# Tuning a nanobody against a SnoaL-like protein

The starting design is a 113-residue nanobody that rests all three CDR loops on a SnoaL-like domain-containing protein from Pseudonocardiaceae. Every structure and binding outcome here is a computed prediction, not a measurement.

Target: MTATPETWIGRYYELCGAKDIDRAMEFWAPEGVLRFANFDPLVGRELIHSTLSELVNSWVKETHTLLNLWELTGGLVAFEMDVAFDRHDGQHVSVPGAAVCRVDGERFLEQRIYVDMAPVFAATAGV

Starting design: DVQLQASGGGSVQAGGSLRLSCVASQNLSSGYLLGWYRQVPGSQRERVALIMAGLTDYAGSVEGRFTISRDNAKNSIYLQMNNLKPEDSAVYYCRAQYGPAYWGQGTQVTVSS

Modelled complex:
């Protein structure tokens, strides 16, 4: 019996926020594709693993808050989230995001994340 | 403050290759959005390539021909430019941003027909 998409996707992002990328990879198909923001796609779980393992060290902390999730036919899942970043320079930045995923069981075949990362890199927020 | 020194420019024939280097005055840890931009006189600087950790992004005009990379041990970013075209002629600037943005002083690339 599989958990609902809201539950296992929430668990996936909880692991990413904890920087436990090794366990997070259990939620990826071997040939999974991650499309993050405007960056080139990462093709294959091995490349996703190595890339995310480095990326999570870019911030002190990431916090994902899953908001709305829609489970559609054909293994399609869409959702909204807020992503909060605690930067190494002491700044806290939150941005909204959305994702469209193709899933099989409790695994991503593809995850396309729509997010504007420009505010995350900005000099200061709220100055 | 981060100081960036770009080098590796020069003159080549169309179809040739160059490798640009940019050395930072300090470690560019994860979190920096690093990149190369280029500018011809009278125009705005335009994005050529960005890298953050292992994530890359390329302008359409250079995709498949240019490769951005970094070497954390050498505090360096690189741009490998293959199959160069006359329209790639510009001053190339490296950039690093994590909060403030810092720019290198540029290196000239000239591609002749």
């Amino acid at each position: 019996m599989t958990a609902t998409p809201e539950t296992w996707i929430g668990r996936y992002y909880e692991l990413c926020g904890a920087k436990d990328i090794d366990r997070a990879m259990e939620f990826w198909a071997p040939e999974g594709v991650l499309r993050f923001a405007n960056f080139d796609p990462l093709v294959g779980r091995e490349l996703i693993h190595s890339t995310l393992s480095e990326l999570v060290n870019s911030w002190v902390k990431e916090t994902h808050t899953l908001l709305n999730l829609w489970e559609l036919t054909g293994g399609l899942v869409a959702f909204e989230m807020d992503v909060a970043f605690d930067r190494h320079d002491g700044q806290h930045v939150s941005v909204p995001g959305a994702a469209v995923c193709r899933v099989d069981g409790e695994r991503f075949l593809e995850q396309r994340i729509y997010v504007d990362m420009a505010p995350v890199f900005a000099a200061t927020a709220g100055v | 403050d981060v100081q960036l020194q770009a080098s590796g420019g020069g003159s080549v024939q169309a179809g040739g290759s160059l490798r640009l280097s940019c050395v930072a005055s300090q470690n560019l840890s994860s979190g920096y959005l690093l990149g190369w931009y280029r500018q011809v006189p009278g125009s705005q600087r335009e994005r050529v390539a960005l890298i953050m950790a292992g994530l890359t992004d390329y302008a359409g005009s250079v995709e498949g021909r240019f490769t951005i990379s970094r070497d954390n041990a050498k505090n360096s970013i690189y741009l490998q430019m293959n199959n160069l075209k006359p329209e790639d002629s510009a001053v190339y600037y490296c950039r690093a941003q994590y909060g403030p943005a810092y720019w290198g002083q540029g290196t000239q690339v000239t591609v002749s027909s």

Numbering runs sequentially along each chain, not by an antibody scheme, and residues are the binder's unless assigned to the target. In CDR2, Met52 and Leu55 cover a hydrophobic patch around target Phe39, while Thr56 hydrogen-bonds to target Asp40. Leu33 of CDR1 and Gln97 of CDR3 meet target Phe121, and framework Arg70 forms a salt bridge with target Glu54. This design is the first running best.

1. Leu55 lies against target Phe36, Phe39, Leu42, Thr51 and Leu55, and Gly99 shares a backbone hydrogen bond with target Phe121. Does Leu55Glu+Gly99Lys still hold onto the target as well as before? No, its predicted hold is far weaker. No reliable bound arrangement emerges. Burying a carboxylate among hydrophobic side chains is probably costly, though the lysine may contribute.

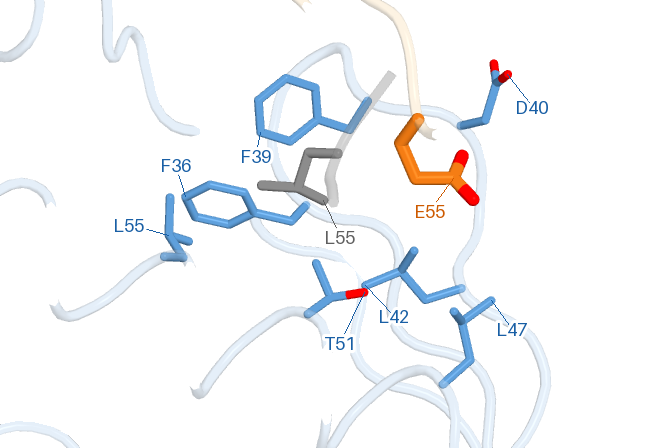
Leu55Glu, with the old side chain gray, the new one orange, and target residues including Phe36, Phe39 and Leu42 blue. Dashes in these pictures mark polar contacts in a single prediction; some don't hold up in repeat predictions, and the text doesn't count them.

2. Beside Leu55 and its hydrophobic patch, Asp57 leans on target Phe39. Is Leu55Asn+Asp57Glu worse at binding than the running best? Yes, it is predicted to be far worse. The binder cannot be placed with confidence. Asparagine is neutral, which suggests that losing leucine's nonpolar surface is damaging even without a charge at that position.

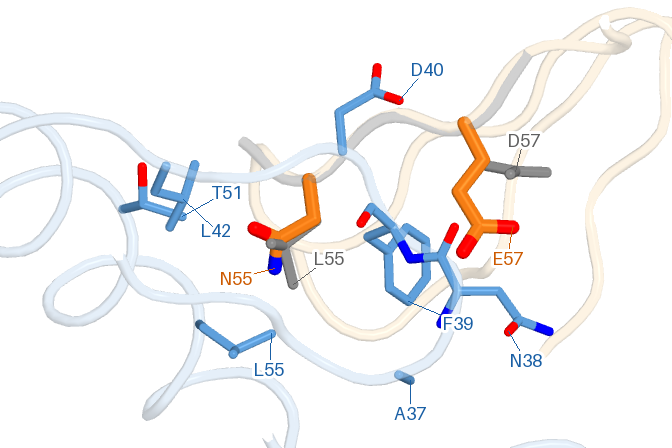
Leu55Asn+Asp57Glu laid onto the earlier design's pose, near target Phe39, Asp40 and Leu42.

3. Leu33 touches target Phe39 and Phe121, and Thr56 bonds to target Asp40 through backbone and side chain. Which way does affinity move with Leu33Ile+Thr56Asn? The predicted affinity stays about level. Ile33 keeps only target Phe121, and Asn56 loses the bonds. New packing by Leu50 and Met52 on the target's aromatic rings may compensate. Neither mutation is kept.

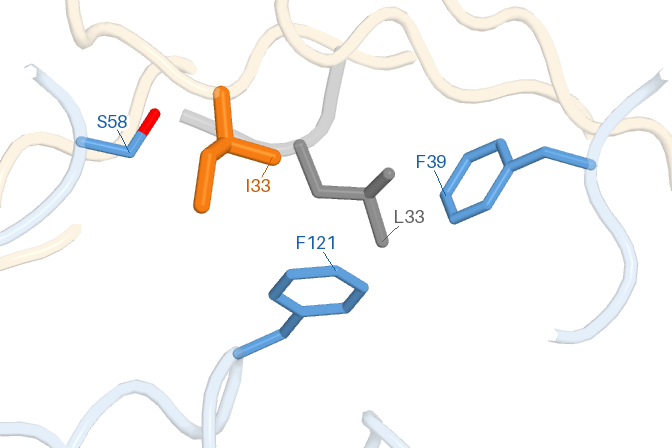
Leu33Ile with target Phe39, Ser58 and Phe121.

4. Tyr58 in CDR2 grazes target Asp40. Tyr98 in CDR3 rests on target Arg87 and His88 and bonds to the backbones of target Ser58 and His88. Does Tyr58Ile+Tyr98Phe hold on as well as before? No, it is expected to hold less well. Ile58 gains a backbone bond to target Asp40, while Phe98 shifts to target Asp89. Losing the bonds of the Tyr98 hydroxyl may matter here, although other designs lose them without penalty.

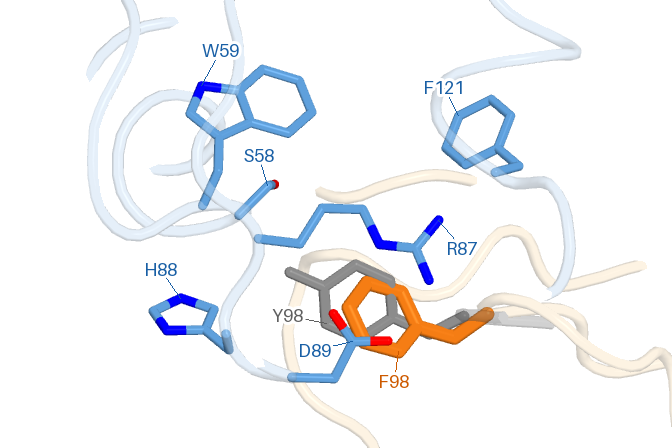
Tyr98Phe with target Ser58, Arg87, His88 and Asp89.

5. Tyr58 has little contact with the target, whereas Gly99 bonds to the backbone of target Phe121. Is Tyr58Asn+Gly99Lys a worse binder than the running best? Yes, far worse in the prediction. There is no trustworthy pose to inspect. Lys99 is shared with design 1, so it may fit poorly near target Arg87, but neither design isolates it.

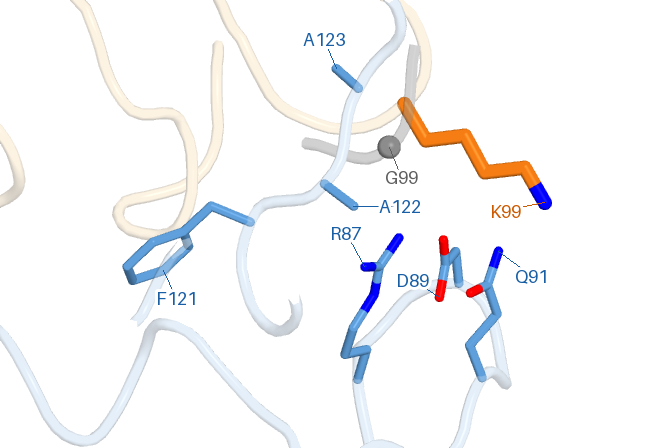
Gly99Lys with target Arg87, Asp89 and Phe121.

6. Tyr98 lies along target Arg87 and His88, and Pro100, also in CDR3, brushes target Ala123. Where does affinity go with Tyr98Gln+Pro100Gln? As computed, it hardly moves. Gln98 only skims target His88 and Asp89, and Gln100 remains peripheral. The tyrosine's contacts appear dispensable in this setting. The starting design remains the running best.

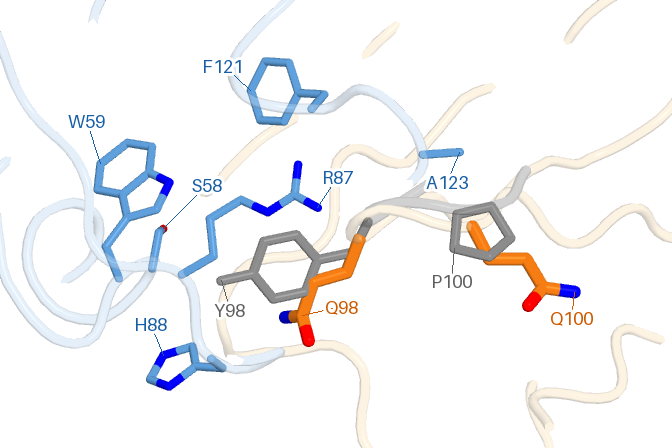
Tyr98Gln+Pro100Gln with target Arg87, His88 and Ala123.

7. In CDR1, the Gly31 backbone bonds to target Ser58, and Leu33 spans target Phe39 and Phe121. Does Gly31Asn+Leu33Asn keep the same grip? No, the modelled grip is much weaker. Asn31 touches target Ser58 without the bond, and Asn33 reaches only target Phe121. A polar amide probably suits these rings poorly, and replacing glycine may also constrain the loop.

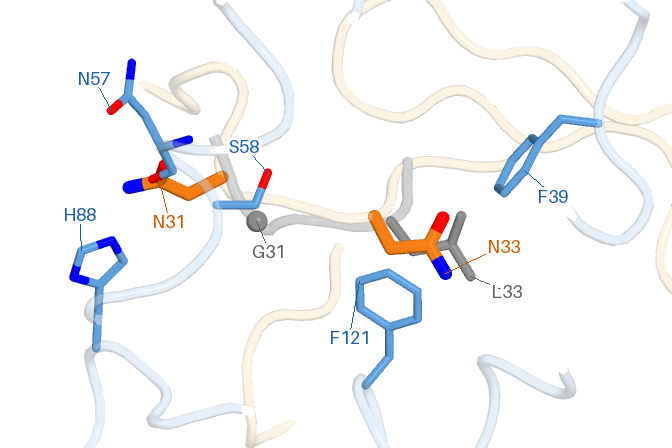
Gly31Asn+Leu33Asn with target Phe39, Ser58 and Phe121.

8. Tyr98 bonds to the target backbone at Ser58 and His88, and Gly99 does so at Phe121. Is Tyr98Phe+Gly99Tyr worse at binding than the running best? No, it is predicted to be roughly equivalent. Phe98 makes no lasting contact, but Tyr99 lies against target Arg87, Asp89 and Phe121 and bonds to the backbone of target Val120. Tyr32 also engages target Ser58 and His88. Gains plausibly offset losses, and the pair is not kept.

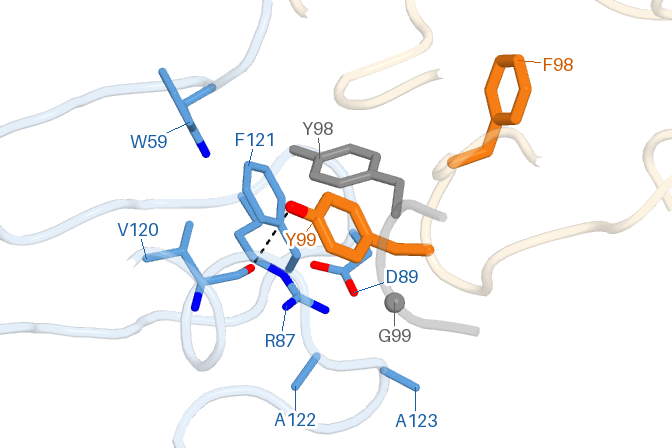
Tyr98Phe+Gly99Tyr with target Arg87, Asp89, Val120 and Phe121.

9. Thr56 bonds to target Asp40, and Pro100 just reaches target Ala123. In which direction does Thr56Ile+Pro100Ile move affinity? Essentially neither, by prediction. Ile56 loses the side-chain bond but retains the backbone one, and Ile100 grazes target Asp89. The threonine hydroxyl seems unnecessary, in line with design 3. The running best is unchanged.

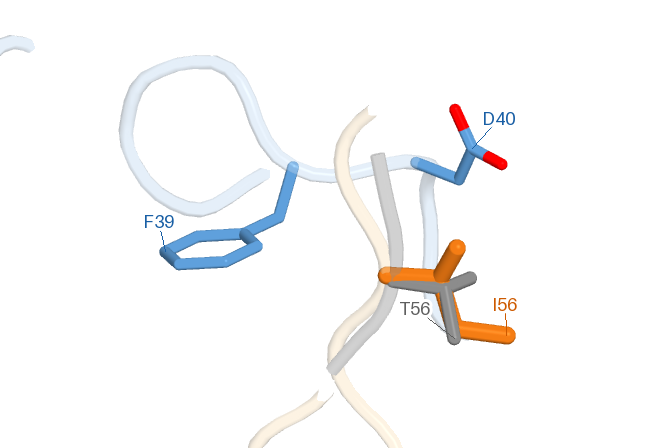
Thr56Ile with target Phe39 and Asp40.

10. Asp57 contacts target Phe39, and Tyr98 rests on target Arg87 and His88. Does Asp57Glu+Tyr98Arg hold on as well as before? Yes, and it is predicted to hold better. The longer Glu57 reaches target Asn38 as well as Phe39, while Arg98 packs against target His88 and hydrogen-bonds to it. Gly99 switches its backbone bond from target Phe121 to Thr124. The extra reach of either side chain could be responsible, and both mutations enter the running best.

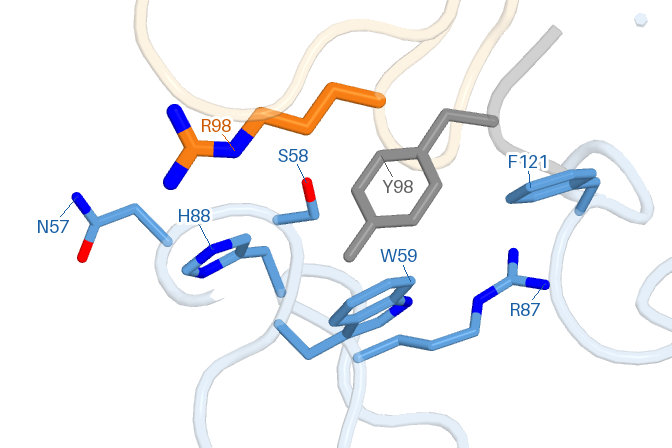
Tyr98Arg with target Ser58, Arg87 and His88.

11. Met52 now sits among target Leu55, Trp59 and Phe121, and Gly99 bonds to target Thr124. Is Met52Asn+Gly99Tyr worse at binding than the new running best? Yes, computed binding is far worse. No dependable complex forms. Since design 8 tolerates Tyr99, the likelier cause is a short, polar asparagine where flexible methionine fills a hydrophobic space.

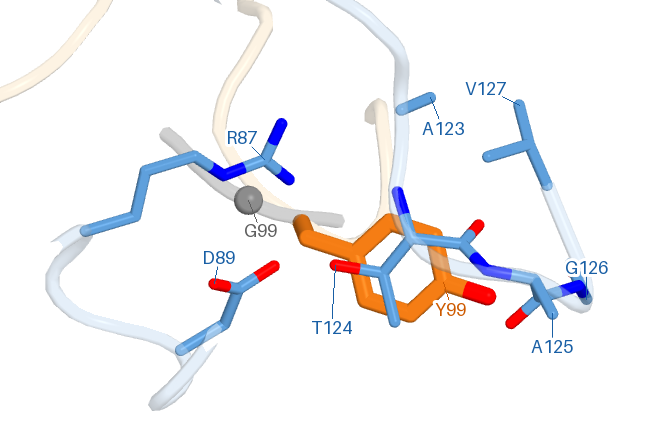
Gly99Tyr laid onto the earlier design's pose, near target Arg87, Asp89 and Thr124.

12. In CDR2, Ala53 fits against target Glu54 and Leu55, and Gly54 lightly touches target Leu42 and Thr51. Which way does affinity move with Ala53Phe+Gly54Leu? Sharply downward, in the prediction. The binder's placement becomes uncertain. A phenyl ring may be too large where alanine meets the target helix, though leucine could also disturb the loop.

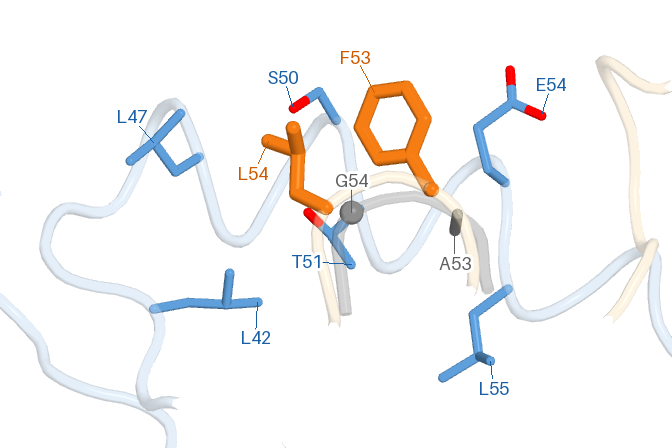
Ala53Phe+Gly54Leu with target Leu42, Thr51, Glu54 and Leu55.

13. Ser29 in CDR1 skims target Glu54, and Leu33 now rests on target Phe121 alone. Does Ser29Glu+Leu33Ile hold the target as well as before? No, its expected hold is weaker. Ile33 keeps that contact, Glu29 finds no stable partner, and Gly99 loses its bond to the backbone of target Thr124. Design 3 tolerates Ile33, so repulsion between Glu29 and target Glu54 is a possible cause.

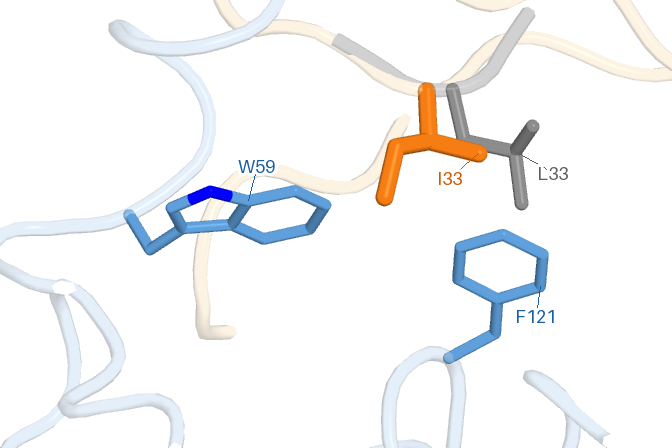
Leu33Ile with target Trp59 and Phe121.

14. Gly54 sits at the edge of target Leu42 and Thr51, and Arg98 bonds to target His88. Is Gly54Arg+Arg98Phe a poorer binder than the running best? Yes, by a wide predicted margin. Arg54 meets target Thr51, but Phe98 only brushes target Ser58 and His88, and CDR3 loses bonds to the backbones of target Ala122 and Thr124. A loosened CDR3 may contribute, though the contacts do not fully explain so large a fall.

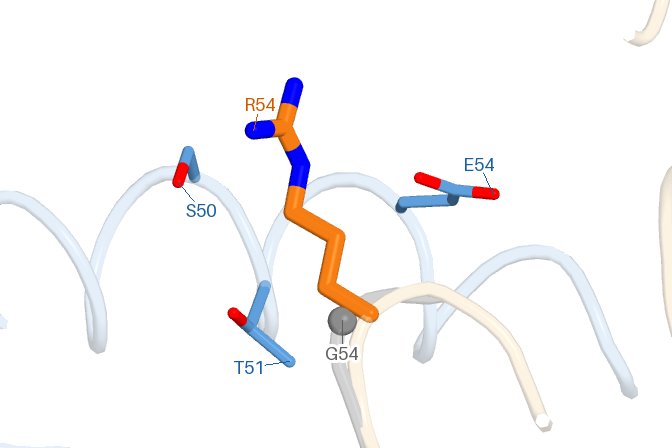
Gly54Arg with target Ser50, Thr51 and Glu54.

15. Leu55 covers the patch around target Phe36, Phe39 and Leu42, while Tyr58 grazes target Asp40. Where does Leu55Val+Tyr58Ile take affinity? Far down, as modelled. No convincing pose remains. Valine is hydrophobic but shorter and branched nearer the backbone, so it may fail to fill the site. Ile58, also present in design 4, may add to the loss.

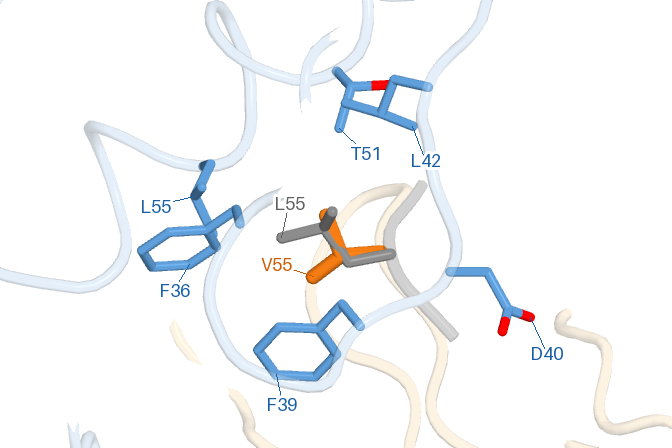
Leu55Val with target Phe36, Phe39 and Leu42.

16. Leu55 occupies that same patch, next to the bonds between Thr56 and target Asp40. Does Leu55Tyr+Thr56Asn hold on as well as before? No, it is predicted to hold far less well. Its position on the target is unresolved. Design 3 tolerates Asn56, which points to tyrosine being too bulky or the wrong shape for the site.

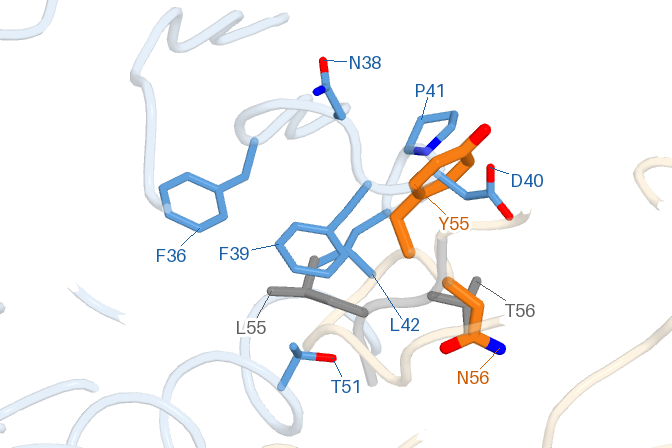
Leu55Tyr+Thr56Asn laid onto the earlier design's pose, near target Phe36, Phe39 and Asp40.

17. Tyr58 borders target Asp40, and Gln97 bonds to the backbones of target Phe121 and Ala122. Is Tyr58Glu+Gln97Tyr worse at binding than the running best? Yes, it is computed to be worse. Tyr97 preserves those bonds and adds packing against target Phe121, but Glu58 brings negative charge close to target Asp40. Repulsion is a plausible cost, although every design replacing Tyr58 fares worse, so losing its ring may also matter.

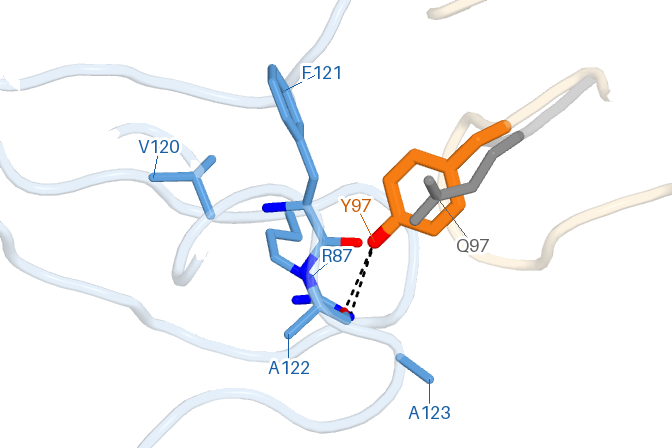
Gln97Tyr with target Arg87, Phe121 and Ala122.

18. Gly54 scarcely reaches target Leu42 and Thr51, and Gly99 bonds to target Thr124. Which way does affinity move with Gly54Lys+Gly99Tyr? The predicted affinity rises. Lys54 lies along target Leu47 and Thr51 and hydrogen-bonds to target Ser50, while Tyr99 covers target Arg87, Asp89 and Phe121. Both appear to use surface that glycine leaves bare, with lysine offering a nonpolar stem and a polar tip. Neither earns the credit alone, and both join the running best.

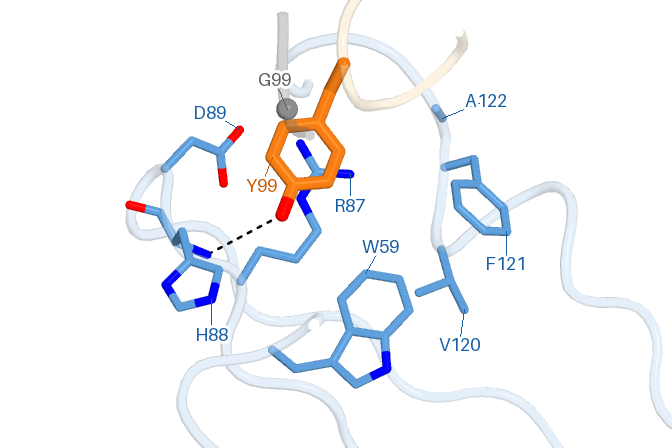
Gly99Tyr with target Arg87, Asp89 and Phe121.

19. In CDR1, Ser29 brushes target Glu54, and Ser30 skims target Asn57 and Ser58. Does Ser29Thr+Ser30Pro hold on as well as before? Yes, about as well, in the prediction. Pro30 settles against target Glu54 and Asn57, while Thr29 has no persistent contact. Packing on this polar rim seems to add little, and the pair is not kept.

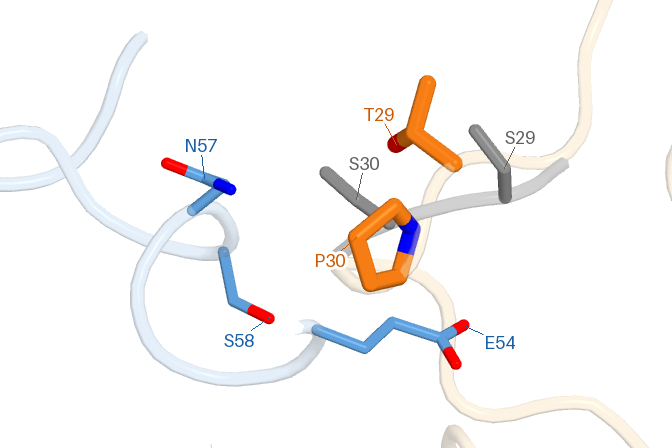
Ser29Thr+Ser30Pro with target Glu54, Asn57 and Ser58.

The best design overall is design 18, carrying Gly54Lys+Asp57Glu+Tyr98Arg+Gly99Tyr. It is predicted to bind far better than the starting design, with a confidently modelled interface.

Final design: DVQLQASGGGSVQAGGSLRLSCVASQNLSSGYLLGWYRQVPGSQRERVALIMAKLTEYAGSVEGRFTISRDNAKNSIYLQMNNLKPEDSAVYYCRAQRYPAYWGQGTQVTVSS

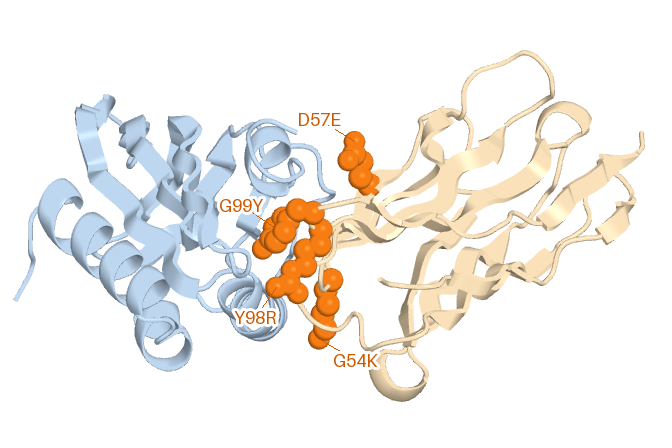
The whole final complex, with the target pale blue, the binder pale orange, and side chains that differ from the start as orange spheres.

The predictions favor a binder that covers target Phe36, Phe39, Leu42 and Phe121 with well-fitted nonpolar side chains: leucine at binder position 55, methionine at 52, and leucine or isoleucine at 33. Around this core, they favor keeping the small Ala53 and the aromatic Tyr58, with Gln97 bonding to the target backbone and Arg70 paired with target Glu54.

The predicted gains come from longer side chains at the edges: Glu57 together with Arg98, which reaches target His88, and Lys54 on the target helix together with Tyr99 beside target Arg87 and Phe121. Binder positions 30, 56 and 100 appear more permissive.

The predictions disfavor polar residues at binder positions 33, 52 and 55, a smaller or larger residue at 55, bulk at 53, lysine at 99, and added acids at 29 or 58 near the target's own. Length alone seems insufficient at 54, where the leucine and arginine designs fare badly, and no design with Phe98 improves. Because every mutation arrives with a partner, each single-position preference remains an inference.